A proline in a surface loop is the landmark of this site on a bacterial mRNA interferase, an enzyme that cleaves messenger RNA. Valine and tyrosine precede it in the loop, and a nearby helix presents leucines, serines and a methionine.

The target sequence: MVKKYCPMQGDIVLLDFNPIRGHEQAGYRPGVVISNNVFNEQTGMVMVCPITSNLKVYPTHYILEDTKKVSGSVLCEHIRSIDYEARNLKFVEKLSDNDLLSVIMLLNSCIEE

The starting design, an 88-residue helical minibinder: DDDDDDDYANNPDFQEFMAPYQNALRDIRRDYRERMQAARDEYRANGLSEDEYREIKAELRREMREGFKDAFKEAMRRFEELRRARNQ

Computed backbone of the complex, before any changes:
């Protein structure tokens, strides 16, 4: 029986983003788990926004303020679903409530009319 | 640049132009945090019922959400205006 990490909302994780044509992020990078704990536990999936070390100011990018290990911007427009049971996600740190709420509100700004 | 288009995001004029947006978001976060702390302190001092405390928290989240959305829409509009002006 292998213990499996179940990501929680607000976790920063390391994962291999699959190569995708166009503007999407690729390669091993940190990302923020956005999906809530019930979704993650029930589906075996997580919704993740990648983090880049490029601190460009852009409306869909949130610059992290309270992290201790990972610095950079959360790319809200690059959110994707990941089957974490099929992947080897590694926990790094947990976002502060302030950073997490800000990311969620920015994502909502990209979605809700 | 692997997340957005090239020269626009790196242009110093756009970065300085977007600074008010980042400052607005920071101010909204600070206001939310301070008012949430005040509500928590009042609740712990028995100045609020559990229902009143819950309602204040929901209102503060609603205000932050709307503030972020307004700031975002303004930033996107200004970004597009600047983009069109430079392409003339």
């Amino acid at each position: 029986m292998v213990k499996k990490y179940c990501p929680m909302q607000g976790d920063i994780v390391l994962l291999d983003f699959n190569p995708i044509r166009g503007h999407e992020q690729a390669g091993y990078r940190p990302g923020v788990v956005i999906s809530n704990n019930v979704f993650n536990e029930q589906t075996g999936m997580v919704m993740v926004c990648p983090i880049t070390s490029n601190l460009k100011v852009y409306p869909t990018h949130y610059i992290l303020e309270d992290t201790k290990k990972v610095s950079g911007s959360v790319l809200c427009e690059h959110i994707r679903s990941i089957d974490y049971e099929a992947r080897n996600l590694k926990f790094v740190e947990k976002l502060s409530d302030n950073d997490l709420l800000s990311v969620i509100m920015l994502l909502n700004s990209c979605i809700e009319e | 640049d692997d997340d957005d288009d090239d020269d626009y995001a790196n242009n110093p004029d756009f970065q300085e132009f977007m600074a008010p947006y980042q400052n607005a978001l920071r101010d909204i976060r600070r206001d939310y945090r301070e008012r949430m702390q005040a509500a928590r302190d009042e609740y712990r001092a028995n100045g609020l019922s559990e229902d009143e405390y819950r309602e204040i928290k929901a209102e503060l989240r609603r205000e932050m959400r709307e503030g972020f959305k307004d700031a975002f829409k303004e930033a996107m509009r200004r970004f597009e205006e600047l983009r069109r002006a430079r392409n003339q």

None of these binders was made or assayed, so all structures and binding outcomes are predictions. At the start, binder helices 2 and 3 lay against the target's Pro59 loop and its helix from Asp97 to Cys110. A script chose the swaps, and each variant was compared with its parent, the best design up to that point.

## Variant 1: position 9

With p.Ala9Ser, computed binding went up. In a binder loop, Ala9 had rested against target Lys56, whereas the more polar serine only grazed target Leu55 and Val57. Farther off, binder Arg29 gained a hydrogen bond to target Ser102, and binder Gln22 left target Val57. The benefit may therefore have come from a shift in how the binder sat. Ser9 was carried forward.

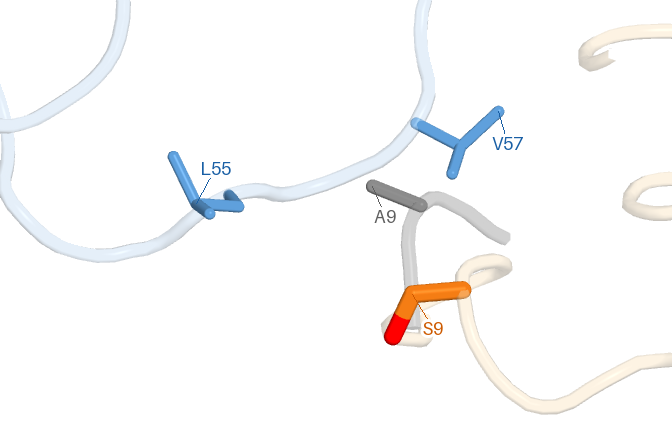
The p.Ala9Ser swap near target Leu55 and Val57, with the old binder overlaid on the new pose, the old side chain gray, the new one orange and target residues blue. Throughout, dashed lines are the polar contacts of just the one model drawn; the discussion ignores those that don't recur across predictions.

## Variant 2: positions 21 and 69

Pairing p.Tyr21Phe with p.Lys69Arg left computed binding about the same, and the parent stayed. On binder helix 2, phenylalanine still lay against target Pro59 but lacked the hydroxyl that had bonded to the proline's backbone. On helix 3, Arg69 kept a backbone hydrogen bond to target Ser109 and lost the bond to the main chain of target Glu113. Neither lost bond seemed essential, although a new contact between binder Phe14 and target Val57 may have compensated.

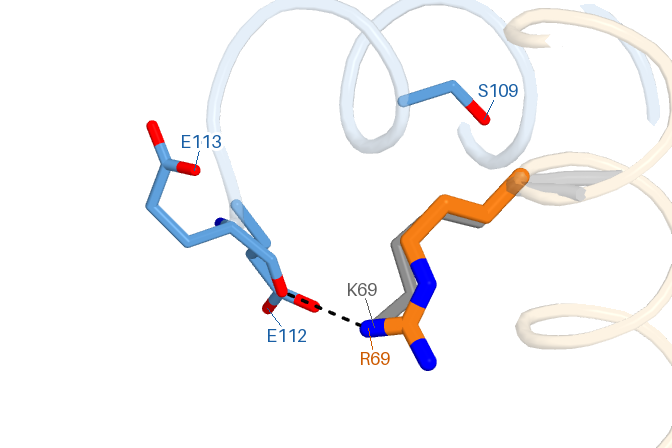
The p.Lys69Arg swap with target Ser109, Glu112 and Glu113.

## Variant 3: positions 26 and 69

The variant carrying p.Arg26Gln and p.Lys69Met was inferior by the score and was dropped. Arg26, on binder helix 2, had formed a salt bridge with target Glu65, which neutral glutamine hardly reached. Binder Met69 leaned on target Ser109 and Glu112 without the hydrogen bonds seen with lysine. Removing positive charge beside acidic target residues was a plausible cost, though the two swaps cannot be separated.

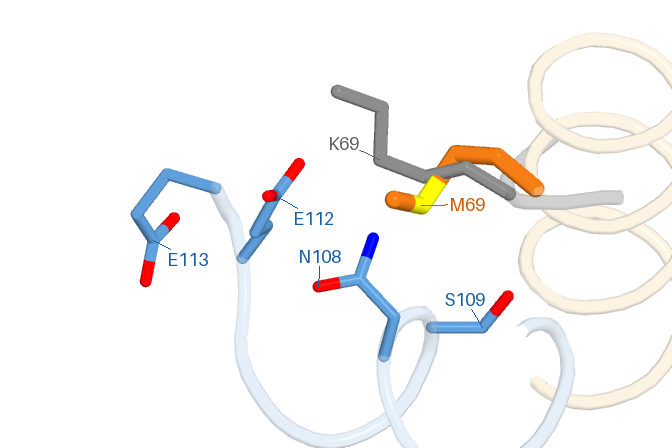
The p.Lys69Met swap beside target Asn108, Ser109, Glu112 and Glu113.

## Variant 4: positions 18 and 36

Together, p.Met18Tyr and p.Met36Val made the design more likely to bind, by the model. Both lie on binder helix 2. Met18 had offered only nonpolar contact to target Val57 and Pro59. Tyrosine settled against target Val57 and Tyr58 and hydrogen-bonded to the backbone of target Tyr58 and His61. Loops often leave backbone groups available, which suits a ring tipped with a hydroxyl. Position 36 had no lasting target contact either way, making Tyr18 the likelier contributor, though it was never tried alone. Both swaps were kept.

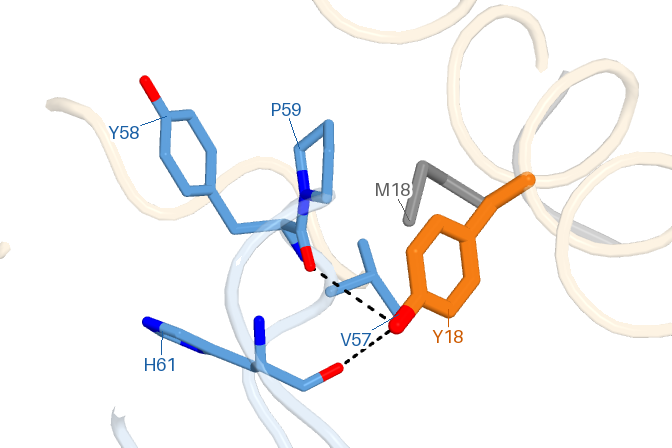
The p.Met18Tyr swap with target Val57, Tyr58, Pro59 and His61.

## Variant 5: positions 72 and 76

After p.Phe72Leu and p.Met76Ala, computed binding went down sharply. Phe72, on binder helix 3, had spanned the target's loop and helix, touching Pro59, Thr60, Ser109 and Cys110. Leucine kept most of these partners but exchanged Cys110 for Leu106. Binder Met76 had covered target Tyr58 and Pro59, while alanine scarcely reached the proline, and binder Tyr18 also lost its packing against Tyr58. The smaller side chains probably left this nonpolar patch underfilled. The parent was retained.

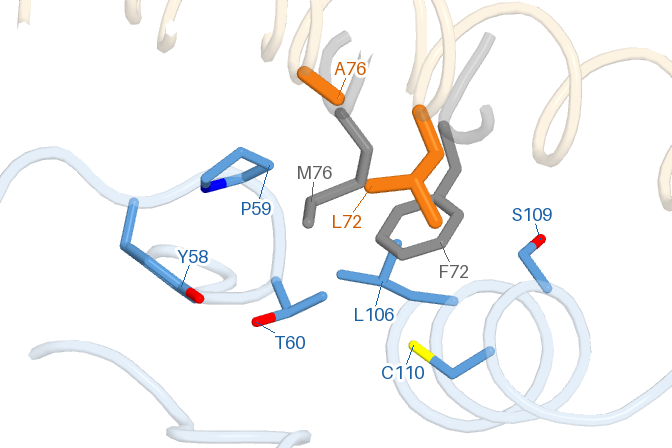
The p.Phe72Leu and p.Met76Ala swaps among target Tyr58, Pro59, Thr60, Leu106, Ser109 and Cys110.

## Variant 6: positions 6 and 68

Combining p.Asp6Tyr and p.Phe68Asp gave a design less likely to bind, by the model, and neither was kept. On binder helix 1, Tyr6 found new contacts with target Ser53 and Leu55. On helix 3, Phe68 had lain across target Ser102 and Met105, but aspartate met only the methionine, a poor partner for a charge. Binder Phe17 also moved onto the target's Pro59 loop as binder Tyr21 lost its hold there. Either the misplaced charge or this rearrangement could have outweighed the gains.

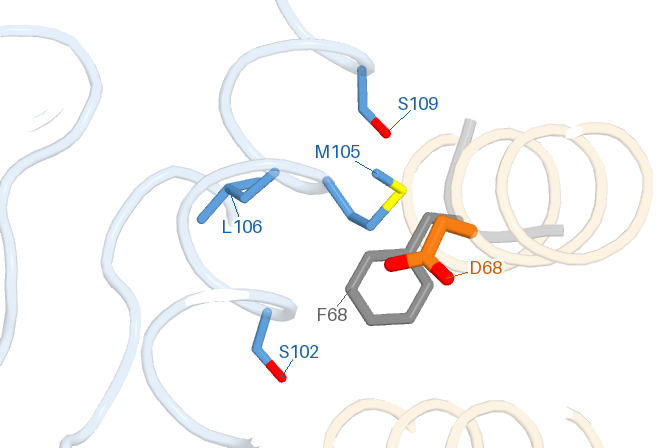
The p.Phe68Asp swap facing target Ser102, Met105, Leu106 and Ser109.

## Variant 7: position 80

On its own, p.Glu80Gln was inferior by the score. The swap removed a negative charge from binder helix 3, but neither side chain held a steady contact with the target, so the contacts do not explain the result. Glu80 stayed.

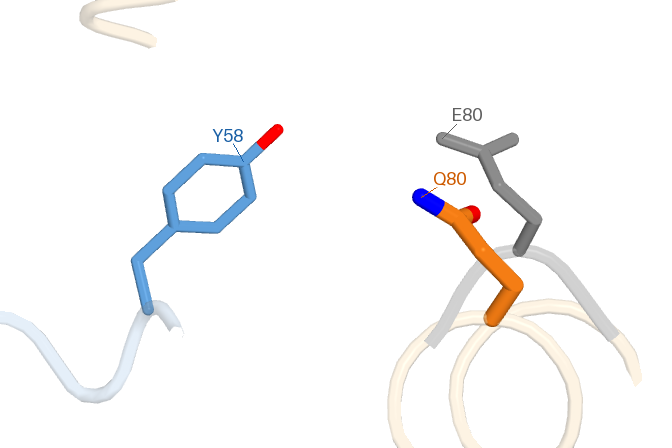
The p.Glu80Gln swap with target Tyr58.

## Variant 8: positions 1 and 32

The swaps p.Asp1Glu and p.Tyr32Leu left the design far less likely to bind, by the model, and were discarded. The binder's first residue did not engage the target in either form. Tyr32, on helix 2, had rested on target Leu101, which the shorter leucine only brushed. Hydrogen bonds from binder Tyr18 to target His61 and from binder Lys69 to target Ser109 also vanished, suggesting that the ring had helped seat the whole binder.

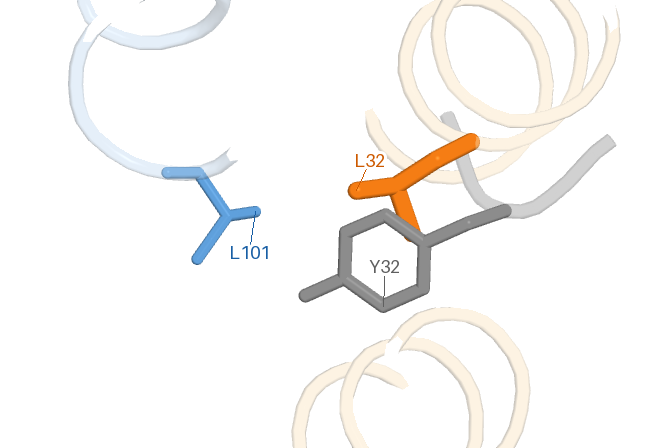
The p.Tyr32Leu swap next to target Leu101.

## Variant 9: positions 29 and 68

With p.Arg29Ile and p.Phe68Met, the variant was markedly inferior by the score. From binder helix 2, Arg29 had hydrogen-bonded to target Tyr62 and Ser102, formed a salt bridge with Glu65 and lain against Asn98. Isoleucine, which has no polar side-chain group, simply touched target Leu101. Binder Met68 kept target Met105 but lost Ser102. Dismantling the arginine's network was probably costly, though losing the ring at 68 may have contributed. The parent stood.

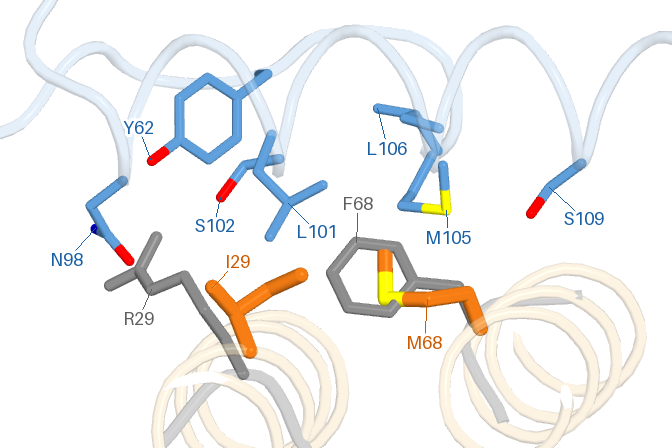
The p.Arg29Ile and p.Phe68Met swaps with target Tyr62, Asn98, Leu101, Ser102, Met105, Leu106 and Ser109.

## Variant 10: positions 72 and 75

Introducing p.Phe72Ile and p.Ala75Met on binder helix 3 sent computed binding steeply down, so neither was retained. Ile72 touched only target Leu106, giving up the phenylalanine's contacts with Pro59, Thr60, Ser109 and Cys110. Binder Met75 met target Pro59, as alanine already had. As in variant 5, an aliphatic residue seemed a poor substitute for the broad ring at 72, although a second swap was present each time.

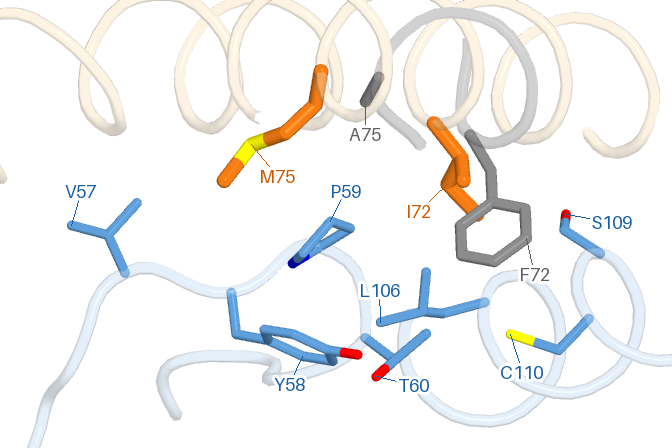
The p.Phe72Ile and p.Ala75Met swaps with target Val57 through Thr60, Leu106, Ser109 and Cys110.

## Variant 11: positions 7 and 21

A design bearing p.Asp7Trp and p.Tyr21Trp was less likely to bind, by the model, and was set aside. In a binder loop, Asp7 had touched target Lys56, whereas Trp7 found no stable partner. Binder Trp21 stayed on target Pro59 without the backbone hydrogen bond. Since variant 2 had tolerated losing that bond, the larger ring or the change at 7 was the likelier problem. Binder Tyr18 and Arg29 also lost their bonds to target His61 and Tyr62, respectively.

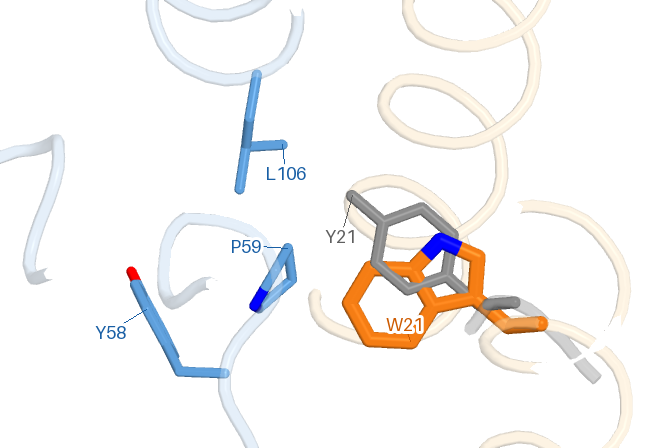
The p.Tyr21Trp swap near target Tyr58, Pro59 and Leu106.

## Variant 12: positions 21 and 22

The neighboring helix 2 swaps p.Tyr21Gln and p.Gln22His proved far inferior by the score. Gln21 preserved both the contact with target Pro59 and the bond to its backbone, and His22 sat more closely against target Ile63 than glutamine had. However, binder Tyr18 lost its bond to target His61, and binder Arg61 and Phe79 came away from target Met105 and Pro59, respectively. Read alongside variant 2, this suggested that the ring at 21 mattered more than the hydrogen bond, though His22 may share the blame. Neither swap was kept.

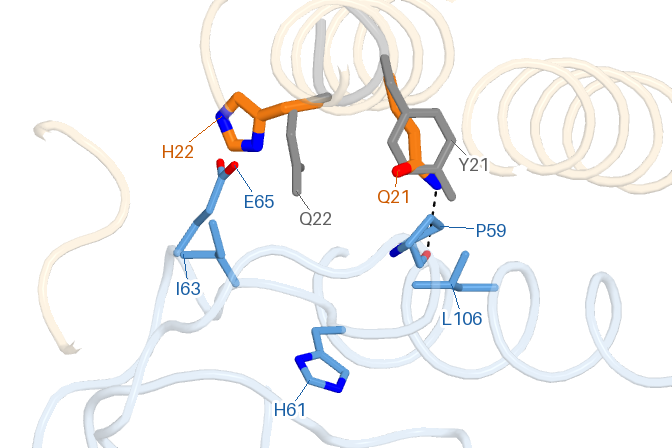
The p.Tyr21Gln and p.Gln22His swaps with target Pro59, His61, Ile63, Glu65 and Leu106.

## Variant 13: position 61

The single swap p.Arg61Tyr was about level with the parent by the score and was not adopted. On binder helix 3, both side chains lay against target Met105, which apparently accepted a ring as readily as arginine's long stem. A new salt bridge from binder Lys69 to target Glu112 brought no evident net gain.

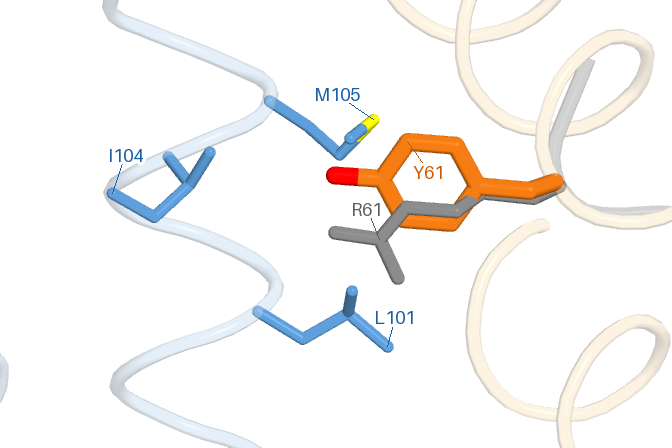
The p.Arg61Tyr swap beside target Leu101, Ile104 and Met105.

## Variant 14: positions 3 and 21

When p.Asp3Glu accompanied p.Tyr21Pro, computed binding went far down. Glu3, on binder helix 1, merely skimmed target Asn54. Binder Pro21 lost both the packing and the hydrogen bond that tyrosine had made with target Pro59. Proline also lacks the amide hydrogen that a helix uses, so it may have distorted helix 2. New contacts from binder Gln22 to target Tyr62 and Ile63 did not make up the difference, and the parent remained.

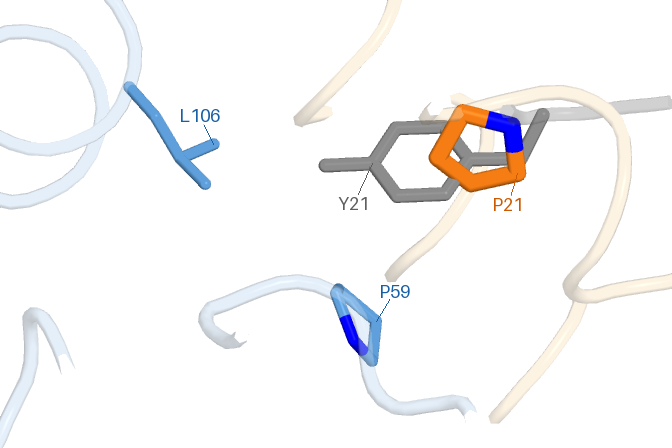
The p.Tyr21Pro swap with target Pro59 and Leu106.

## Variant 15: positions 23 and 37

The variant with p.Asn23Ala and p.Gln37Arg was superior by the score and became the parent. Neither helix 2 position held a steady target contact before or after, but binder Phe17 gained contacts with target Val57 and Pro59. Alanine favors a helix more than asparagine does, so an indirect effect through helix 2 is possible, though neither swap can be credited alone.

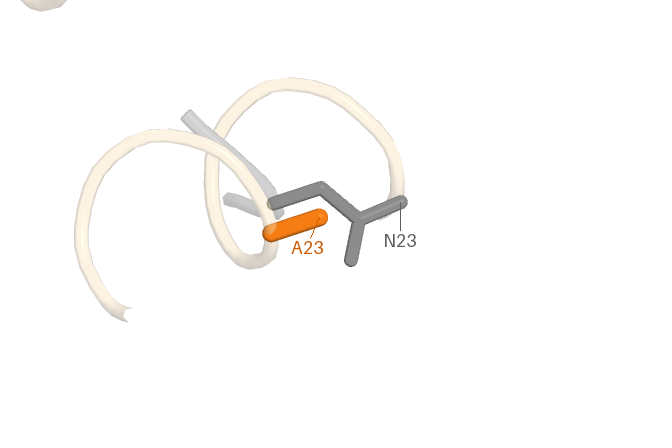
The p.Asn23Ala swap, with no target residue near enough to be drawn.

## Variant 16: positions 33 and 34

With p.Arg33Met and p.Glu34Arg, the design was about as likely to bind as its parent, by the model. On binder helix 2, Arg33 had hydrogen-bonded to target Asn98, while methionine made only glancing contact with Asn98 and Leu101. Binder position 34 stayed out of the interface. That hydrogen bond appeared dispensable, and the parent was unchanged.

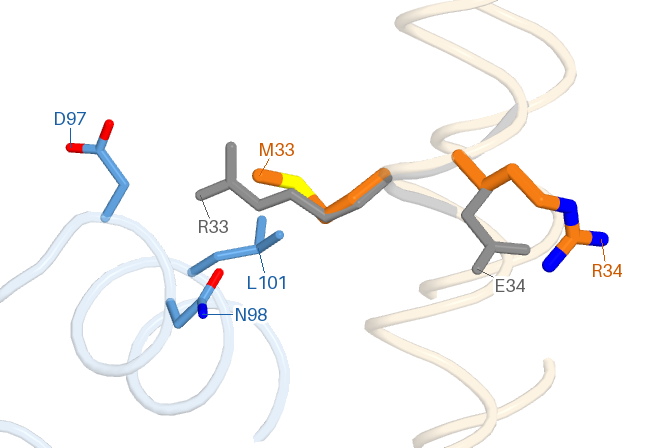
The p.Arg33Met and p.Glu34Arg swaps near target Asp97, Asn98 and Leu101.

## Variant 17: position 64

Following p.Met64Ile, computed binding held roughly steady. From binder helix 3, isoleucine touched target Leu101 and Met105 just as methionine had, suggesting that either nonpolar shape suited this patch. Met64 was retained.

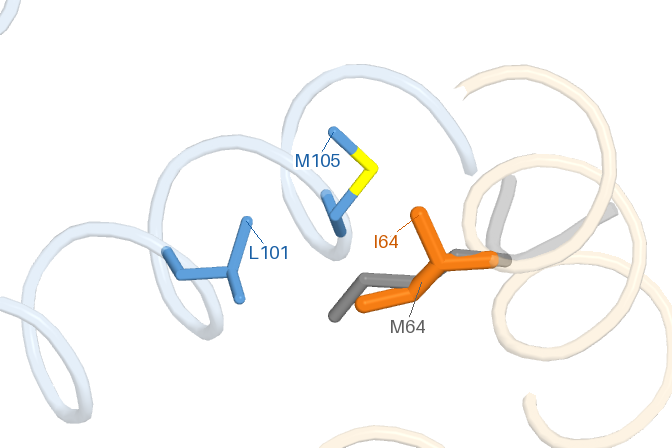
The p.Met64Ile swap against target Leu101 and Met105.

## The resulting design

The best design overall was variant 15, which carried p.Ala9Ser, p.Met18Tyr, p.Asn23Ala, p.Met36Val and p.Gln37Arg. It was far superior to the start by the score, and its interface was predicted with confidence.

Its sequence: DDDDDDDYSNNPDFQEFYAPYQAALRDIRRDYRERVRAARDEYRANGLSEDEYREIKAELRREMREGFKDAFKEAMRRFEELRRARNQ

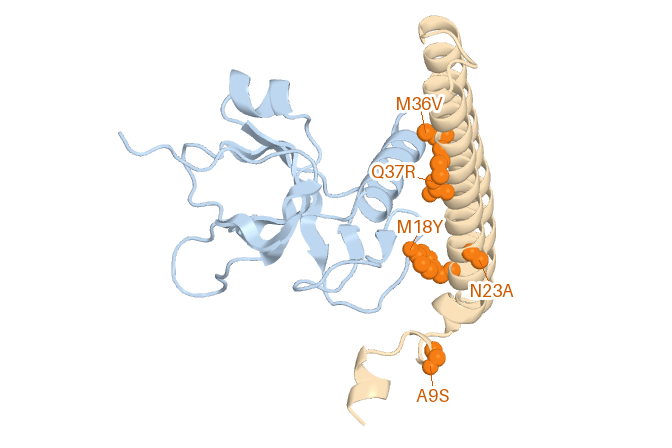
The whole final complex, with the target pale blue, the binder pale orange and the side chains that differ from the start as orange spheres.

## What the target wants

The predictions favored aromatic side chains around the target's Pro59 loop. On the binder, that meant tyrosine at 18 to reach the loop's backbone, tyrosine or phenylalanine at 21, and phenylalanine at 72 to span loop and helix, supported by Met76. Along the target's Leu101 and Met105, they favored binder Tyr32 and Phe68, while accepting methionine or isoleucine at 64 and arginine or tyrosine at 61. The preferred polar partners were basic: binder Arg29 among target Tyr62, Glu65 and Ser102, binder Arg26 beside target Glu65, and lysine or arginine at 69 near the target's acidic tail.

Most of these preferences were inferred from paired swaps. With that caution, the predictions argued against shrinking the binder's large nonpolar residues at 32, 72 and 76, placing a charge at 68, removing the positive charges at 26, 29 and 69, neutralizing Glu80, or putting proline, glutamine or tryptophan at 21.